# Stepwise mutation of a minibinder against a bacterial VOC family protein

Target, a bacterial VOC family protein: MLASDVCPTRIDDSTSERKSHVNDSATTSFQLGQIGQIAVPVADIDRAVAFYRDTLGMQFLFQAPPGLGFFDCSGVRLMLDAAETPPSEKYSSVIYYKVSDINSAFDELSKRGVSFEKQPHLIAKMPDHELWMAFFRDPDGNLLALMSEVQ

Starting minibinder: SEEERQDLLRQVADIMREYKEAQEANENDDEPKFVPFSLNKGGRTKTVELQLVIGSDEPARAARRMIQWQLLQLALN

Co-folded model of the target and the binder:
């Protein structure tokens, strides 16, 4: 049973000066979807879980051996990962973006100049969906991914 | 129950160990392969087919972690 508590995102910054009124002129533009997961490399999983759970007050979901810890942050999953490969000098996270149609997203991002090494491909067949993914990098070399769970 | 939860987590860990062995056994093969695995939950067998992701680069490691998440999600939900 996972206990649910408020994610420590209650540190609000600026007011929500949302433009609540957008005309219909932008009804069909391409947009990436919600962030599905953020992976954070850590050296010591127990120490990291304690920090995120107890110091930061993030909603702990569960720890999975070997070396993974999972949190919910206002609907975004954060995964602490004690990778066996040493961290690089440059600390980075991999961001996976959910998309409803991965082939369409691939085509649009390719048209906008993104370089994918592989086309979207099947990663796993699960009992109730298939997981498809495609990896690319931002201009600074940070790894990003498209992900889609097709039913 | 907590006992059932720990058993399911143990099963996922076992699957990932077998997956890693298959990955290592095929590290020089560039043909895509899918390998079946099973999880026993509540007396029912759940079967998955996982791509055997080869390589040690960042995308390969990331894909394998997402596979692990998929197994954990199946086990715990």
């Amino acid at each position: 049973m996972l206990a649910s508590d408020v994610c420590p995102t209650r540190i609000d910054d600026s007011t929500s000066e949302r433009k609540s009124h957008v005309n219909d002129s932008a009804t069909t533009s391409f947009q990436l979807g919600q962030i599905g997961q953020i992976a954070v490399p850590v050296a010591d999983i127990d120490r990291a879980v304690a920090f995120y759970r107890d110091t930061l007050g993030m909603q702990f979901l569960f720890q999975a051996p070997p070396g993974l810890g999972f949190f919910d942050c206002s609907g975004v999953r954060l995964m602490l990962d004690a990778a066996e490969t040493p961290p690089s000098e440059k600390y980075s996270s991999v961001i996976y973006y959910k998309v409803s149609d991965i082939n369409s997203a691939f085509d649009e991002l390719s048209k906008r100049g993104v370089s994918f090494e592989k086309q979207p491909h099947l990663i796993a067949k699960m009992p109730d969906h298939e997981l498809w993914m495609a990896f690319f990098r931002d201009p600074d070399g940070n790894l990003l991914a498209l992900m889609s769970e097709v039913q | 129950s907590e006992e059932e939860r720990q058993d399911l987590l143990r099963q996922v860990a076992d699957i990932m160990r077998e997956y890693k062995e298959a990955q290592e056994a095929n590290e020089n093969d560039d043909e895509p392969k899918f390998v079946p695995f099973s999880l026993n939950k509540g007396g029912r067998t759940k079967t998955v087919e996982l791509q055997l992701v080869i390589g040690s680069d960042e995308p390969a490691r990331a894909a394998r972690r997402m596979i692990q998440w998929q197994l954990l999600q199946l086990a715990l939900n």

All structures and outcomes are computed rather than measured, with each effect derived by comparing predicted interfaces.

Step 1. The model indicates that mutating binder arginine 5 to leucine, glutamate 58 to isoleucine, proline 59 to tryptophan and leucine 76 to arginine weakens the interface. In the second helix, Ile58 gives up the salt bridge to target Arg137, and Arg76 loses the hydrophobic contact with target Phe62. These losses may outweigh the added reach of Trp59 to target Glu117. Position 5 makes no stable contact either way. The starting design remains the baseline, the best design so far.

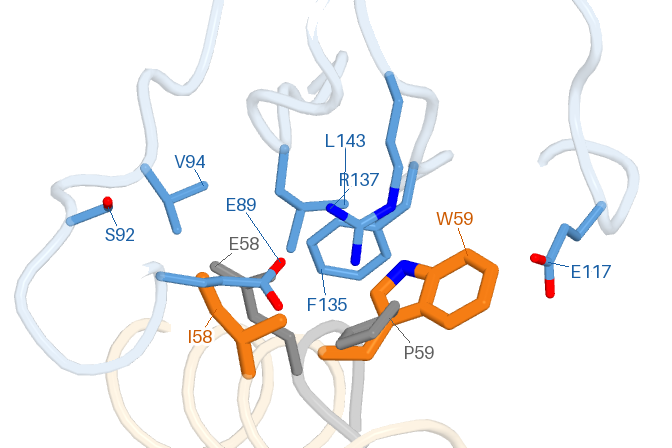
Glutamate 58 to isoleucine and proline 59 to tryptophan, with old side chains gray, new ones orange and target residues, including Glu117, Phe135 and Arg137, blue. These views use one predicted model apiece and draw its polar contacts as dashes; the discussion ignores those that don't recur across predictions.

Step 2. Phenylalanine 34 to leucine, in the binder's first strand, strengthens predicted binding. Both side chains rest against target Leu122, so the contacts do not explain the gain. Leu34 enters the baseline.

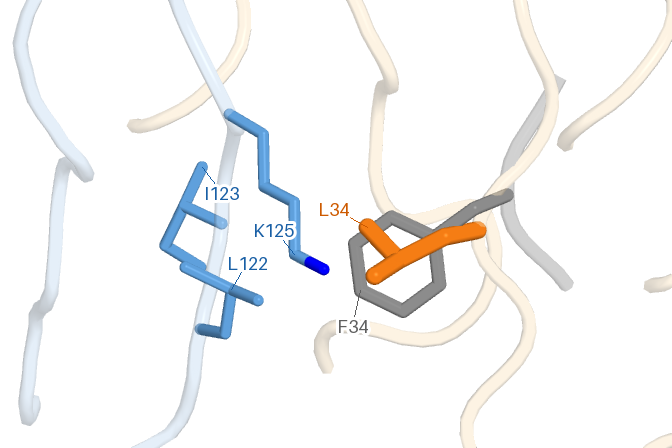
Phenylalanine 34 to leucine, beside target Leu122, Ile123 and Lys125.

Step 3. When glutamine 70 to histidine is introduced into the baseline, predicted binding holds steady. The imidazole keeps the hydrogen bonds to target His129 and Glu149 and still lies against target Met126 and Leu131, which suggests that either polar group can serve at this second-helix position. The baseline retains Gln70.

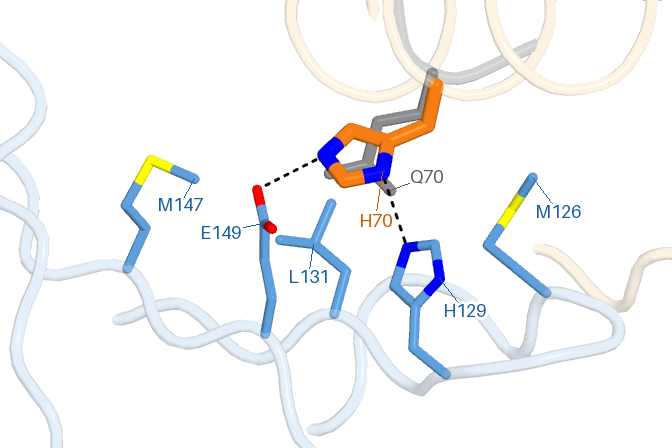
Glutamine 70 to histidine, among target Met126, His129, Leu131 and Glu149.

Step 4. If glutamate 49 to leucine and arginine 65 to isoleucine are applied, the baseline is expected to remain the better binder. Leu49 preserves the second strand's main-chain hydrogen bond with target Lys125. Arg65 only grazes target Tyr96 in this baseline, and Ile65 finds no stable partner. The binder also shifts, and its Ala62 loses a backbone hydrogen bond to target Tyr96, a possible source of the decline. Neither mutation is kept.

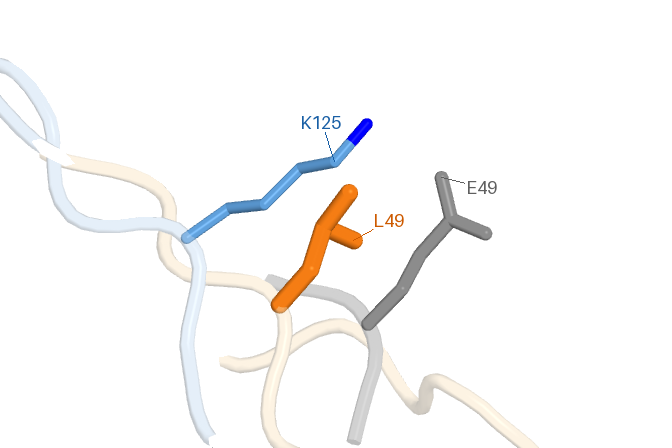
Glutamate 49 to leucine, next to target Lys125.

Step 5. The model indicates that mutating valine 48 to leucine, glutamate 58 to asparagine, methionine 66 to tyrosine and isoleucine 67 to tryptophan greatly weakens the interface. The variant cannot be placed reliably, so its contacts are unknown. In the baseline, Val48 meets target Met126, Glu58 pairs with target Arg137, Met66 sits among target Tyr96, Leu131 and Met147, and Ile67 touches target Ile123. Crowding by the aromatic rings and loss of the charge are both plausible causes. The set is discarded.

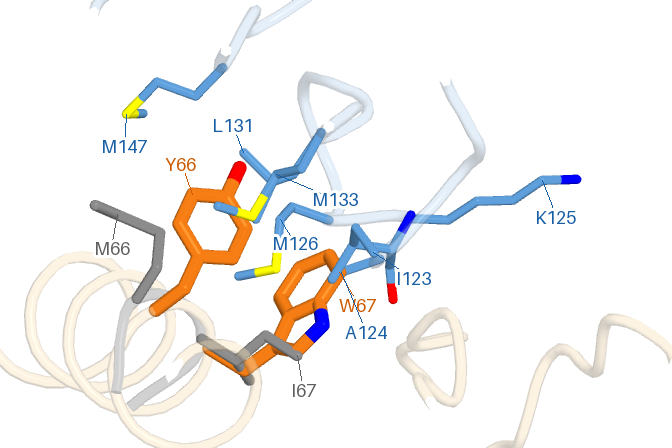
Methionine 66 to tyrosine and isoleucine 67 to tryptophan, overlaid on the earlier pose near target Ile123, Leu131, Met133 and Met147.

Step 6. Leucine 50 to valine, isoleucine 54 to glutamate, alanine 63 to serine and leucine 74 to phenylalanine in the binder together weaken predicted binding. Val50 only brushes target Ala124, loop residue Glu54 loses target Ile123, and Ser63 scarcely reaches target Phe135. Phe74 keeps the contacts with target Met126 and Pro127. Shorter or more polar side chains probably erode the hydrophobic packing, and the baseline stands.

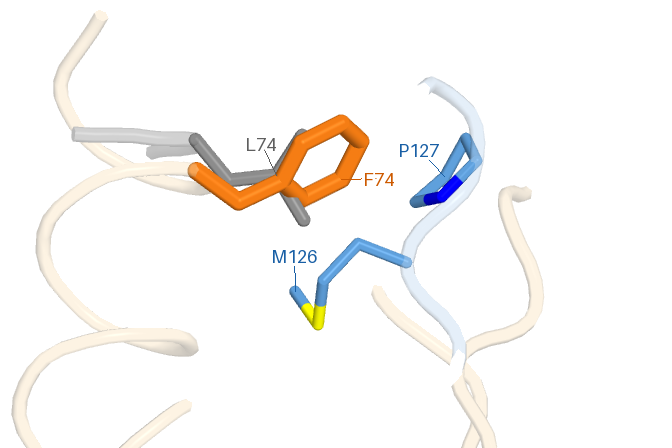
Leucine 74 to phenylalanine, beside target Met126 and Pro127.

Step 7. When glutamine 51 to asparagine and arginine 65 to leucine are introduced into the baseline, predicted binding improves. Asn51, in the second strand, retains the hydrogen bonds to the backbone of target Leu122 and Ile123. Leu65 settles against target Met79 and Asp81, whereas arginine was hardly engaged, and binder Ile54 gains a backbone hydrogen bond to target His121. Closer packing may contribute, although this step does not separate the mutations. Both are carried forward.

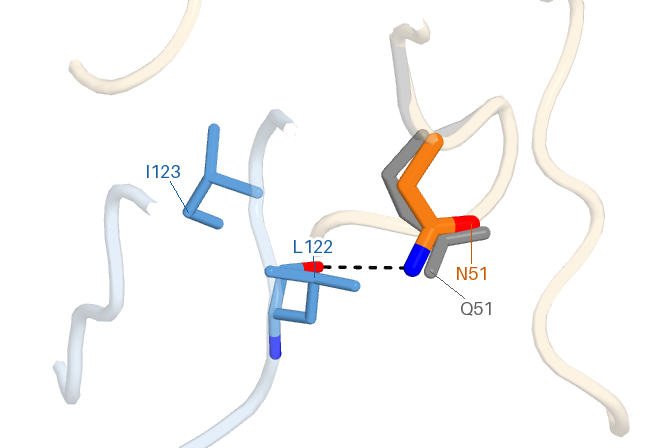
Glutamine 51 to asparagine, near target Leu122 and Ile123, with the old binder overlaid on the new pose.

Step 8. If proline 59 to glutamate and tryptophan 69 to phenylalanine are applied, the variant is expected to match the baseline as a binder. Glu59 touches target Phe135 and Leu143, as proline does. The smaller Phe69 loses the indole's contacts with target Phe62, Phe70 and Arg77, while binder Ile54 gains a backbone hydrogen bond to target Lys118. The contacts leave it unclear why the loss is tolerated. Neither mutation is adopted.

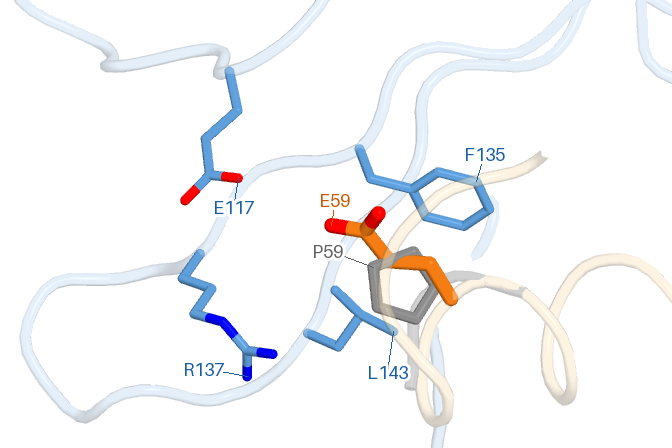
Proline 59 to glutamate, near target Glu117, Phe135, Arg137 and Leu143.

Step 9. The model indicates that mutating lysine 20 to arginine, leucine 34 to phenylalanine, serine 38 to threonine and proline 59 to glutamate strengthens the interface. Arg20 keeps the first helix's salt bridge to target Glu84, Phe34 keeps the contacts with target Leu122 and Lys125, and position 38 stays unengaged. Glu59 still meets target Phe135 and Leu143 but brings a like charge near target Glu117. Binder Arg61 gains contact with target Tyr91, while binder Ser56 and Ala63 lose contacts. No clear cause emerges, and all four mutations enter the baseline.

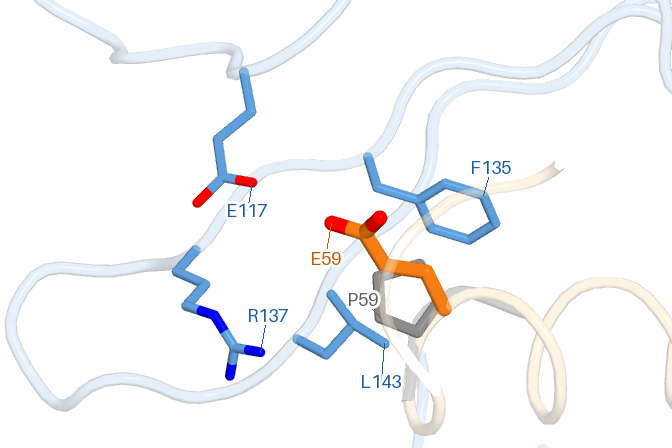
Proline 59 to glutamate, with target Glu117, Phe135, Arg137 and Leu143.

Step 10. Arginine 20 to lysine and alanine 62 to valine in the binder weaken predicted binding. Lys20 still pairs with target Glu84. Val62 retains target Val94, Tyr96 and Phe135 as neighbors and adds Leu143, but binder Arg61 loses its salt bridge to target Asp81. The branched side chain may unsettle the helix, though a contribution from Lys20 cannot be excluded. The baseline is unchanged.

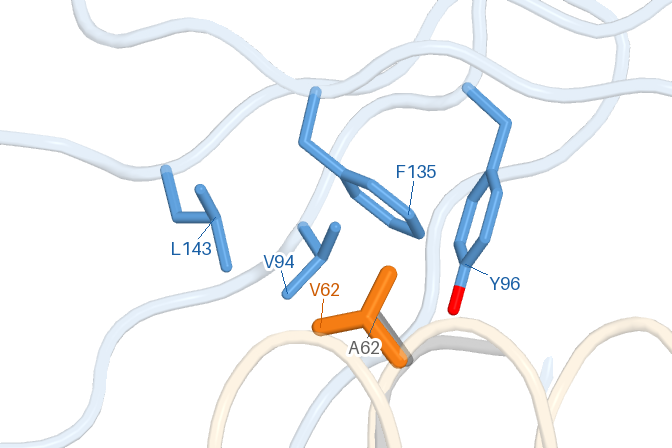
Alanine 62 to valine, among target Val94, Tyr96, Phe135 and Leu143.

Step 11. When leucine 65 to arginine is introduced into the baseline, predicted binding declines. Leucine lies against target Met79, Asp81 and Glu84, whereas arginine only skims target Val94 and Tyr96 and forms no salt bridge with the nearby acids. Binder Glu58 and Arg61 also lose contact with target Tyr91. This isolated reversal suggests that leucine's fit matters more here than a complementary charge. Leu65 stays.

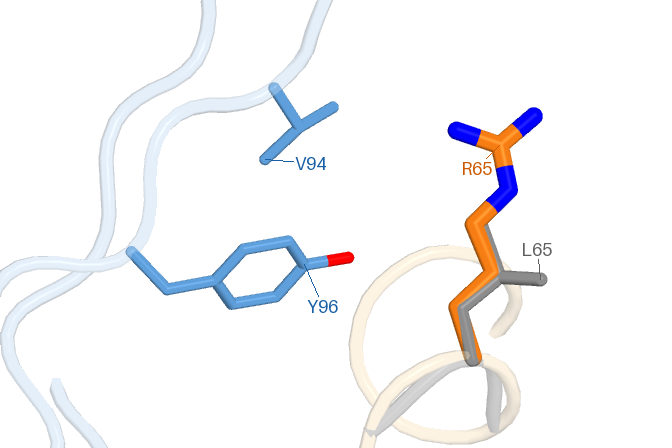
Leucine 65 to arginine, near target Val94 and Tyr96, with the old binder overlaid on the new pose.

Step 12. If arginine 61 to lysine and arginine 64 to valine are applied, the baseline is expected to remain by far the better binder. Arg61 forms a salt bridge with target Asp81 and hydrogen bonds to target Thr85 and the Glu84 backbone, while Arg64 pairs with target Glu84. Neither replacement holds a stable contact. Lysine preserves the charge, so this acidic patch may also require the reach and branching hydrogen bonds of a guanidinium group. Both arginines are retained.

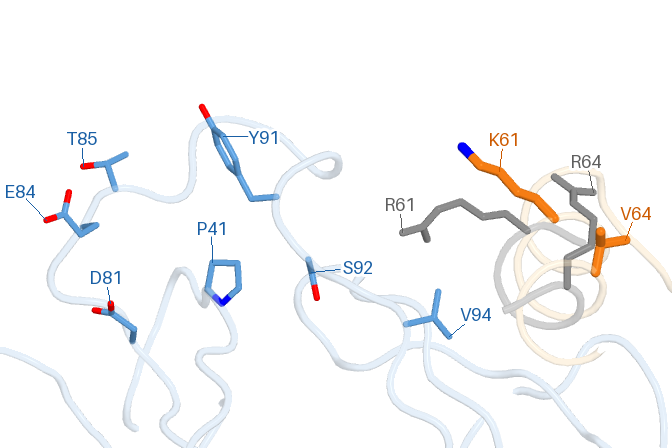
Arginine 61 to lysine and arginine 64 to valine, facing target Asp81, Glu84, Thr85 and Tyr91.

Step 13. The model indicates that mutating leucine 9 to phenylalanine, glutamate 58 to aspartate, glutamine 70 to valine and leucine 71 to proline severely weakens the interface. Phe9 loses target Pro65. Asp58 keeps the salt bridge to target Arg137 but no longer touches target Tyr91 or Leu143, and Val70 cannot supply the hydrogen bonds to target His129 and Glu149. Pro71 replaces a marginal contact residue but, lacking an amide hydrogen, may distort the helix. None is kept.

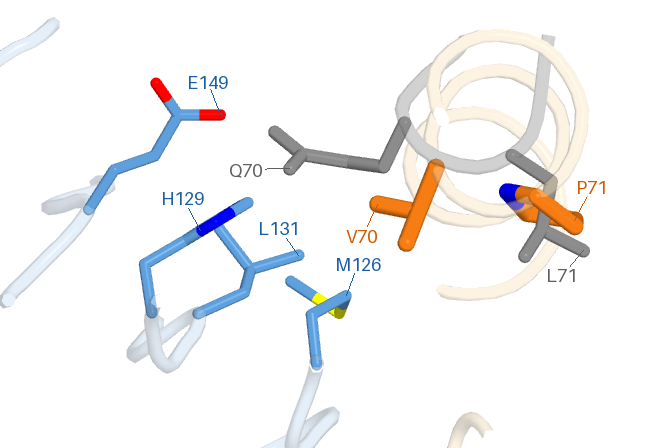
Glutamine 70 to valine and leucine 71 to proline, near target Met126, His129, Leu131 and Glu149.

Step 14. Glutamate 58 to leucine in the binder weakens predicted binding. Leucine touches target Glu89 and Leu143 but forfeits the salt bridge to target Arg137, and the salt bridges of binder Arg20 and Arg61 also disappear. The carboxylate probably helps position the helix in a way that nonpolar contact does not. Glu58 stays.

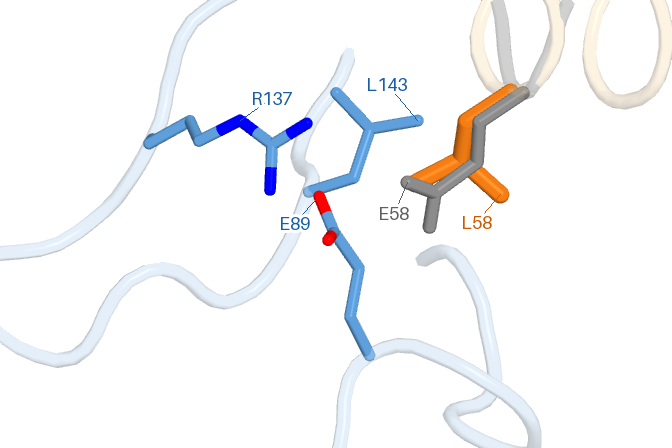
Glutamate 58 to leucine, near target Glu89, Arg137 and Leu143, with the old binder overlaid on the new pose.

Step 15. When alanine 13 to leucine, arginine 20 to lysine, threonine 47 to isoleucine and alanine 62 to glycine are introduced into the baseline, predicted binding declines sharply. Gly62 keeps the backbone hydrogen bond to target Tyr96 but loses the methyl group's packing with target Val94, Tyr96 and Phe135, and may loosen the helix. Lys20 here loses target Glu84, while positions 13 and 47 remain peripheral. The individual effects are unresolved, and the set is discarded.

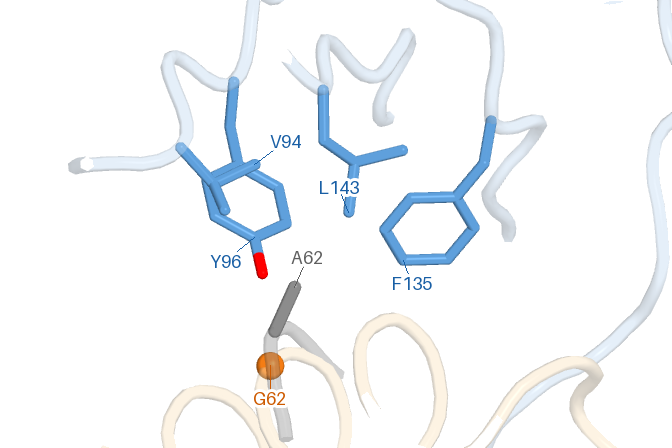
Alanine 62 to glycine, among target Val94, Tyr96, Phe135 and Leu143.

Step 16. If glutamate 59 to alanine and leucine 65 to arginine are applied, the baseline is expected to remain the better binder. Ala59 removes the like charge near target Glu117 but loses target Leu143, and Arg65 again gives up target Met79, Asp81 and Glu84. Any relief of repulsion seems insufficient to offset the cost of arginine seen in step 11. Neither mutation is kept.

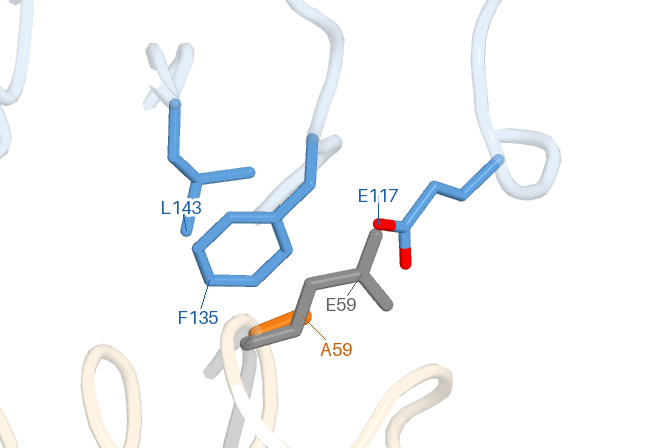
Glutamate 59 to alanine, beside target Glu117, Phe135 and Leu143.

Step 17. The model indicates that mutating arginine 64 to histidine weakens the interface. Histidine, shorter and mostly neutral, loses both the salt bridge and the packing with target Glu84. No other contact is lost, which suggests that this ion pair contributes in its own right. Arg64 stays.

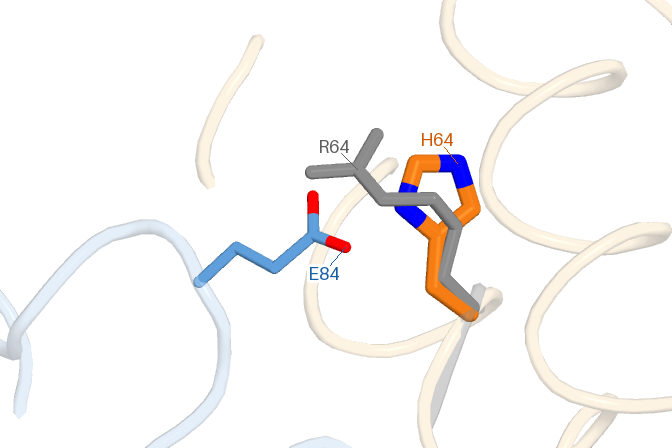
Arginine 64 to histidine, opposite target Glu84.

Step 18. Arginine 20 to methionine, glutamate 49 to aspartate, methionine 66 to glutamate and tryptophan 69 to glutamine in the binder together weaken predicted binding. Asp49 preserves the main-chain bond with target Lys125, but Met20 loses target Glu84, and Gln69 loses target Phe62, Phe70 and Arg77. Glu66 places a carboxylate among target Leu131, Met133 and Met147 and close to target Glu149, which probably incurs both desolvation and repulsion. The baseline stands.

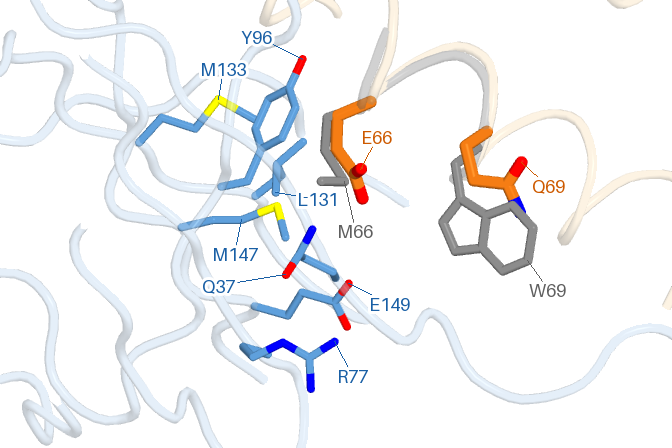
Methionine 66 to glutamate and tryptophan 69 to glutamine, near target Arg77, Leu131, Met133, Met147 and Glu149.

The best design overall is the baseline from step 9, which has a confidently modelled interface and is predicted to bind far better than the start. It carries Arg20, Thr38, Asn51, Glu59 and Leu65, with position 34 restored to phenylalanine.

Final minibinder: SEEERQDLLRQVADIMREYREAQEANENDDEPKFVPFTLNKGGRTKTVELNLVIGSDEEARAARLMIQWQLLQLALN

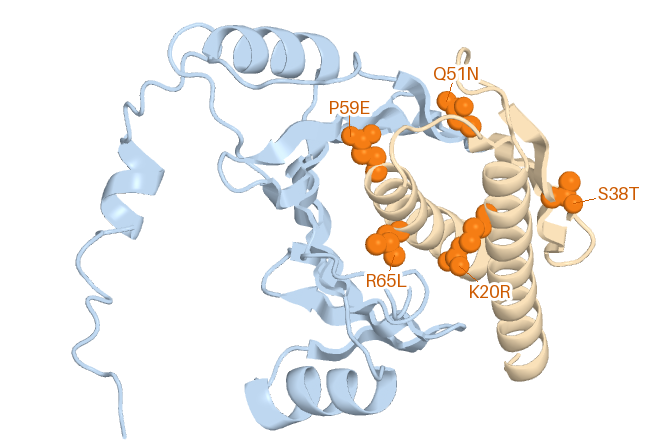
The final complex, with the target pale blue, the binder pale orange and side chains that differ from the start as orange spheres.

For this target, the predictions favor a helix that combines a nonpolar face with flanking salt bridges. Single mutations support binder Glu58 opposite target Arg137, Arg64 opposite target Glu84, and Leu65 against target Met79. Position 70 accepts glutamine or histidine for hydrogen bonding to target His129 and Glu149. Combined mutations suggest, less firmly, arginine at 61 for target Asp81, alanine at 62 against target Tyr96 and Phe135, and a flexible nonpolar residue such as methionine at 66. Binder Trp69, Leu72 and Leu76 cover target Phe62, although a variant with Phe69 is tolerated.

Beside the helix, binder positions 49 and 51 pair through the backbone with target Lys125 and Ile123, while the nonpolar Leu50 and Ile54 cover target Ala124 and Ile123. The predictions disfavor removing the charge at 58 or 64 and placing arginine at 65. With less certainty, they also disfavor glycine or valine at 62, aromatic bulk at 66 and 67, an acid at 54 or 66, and proline at 71.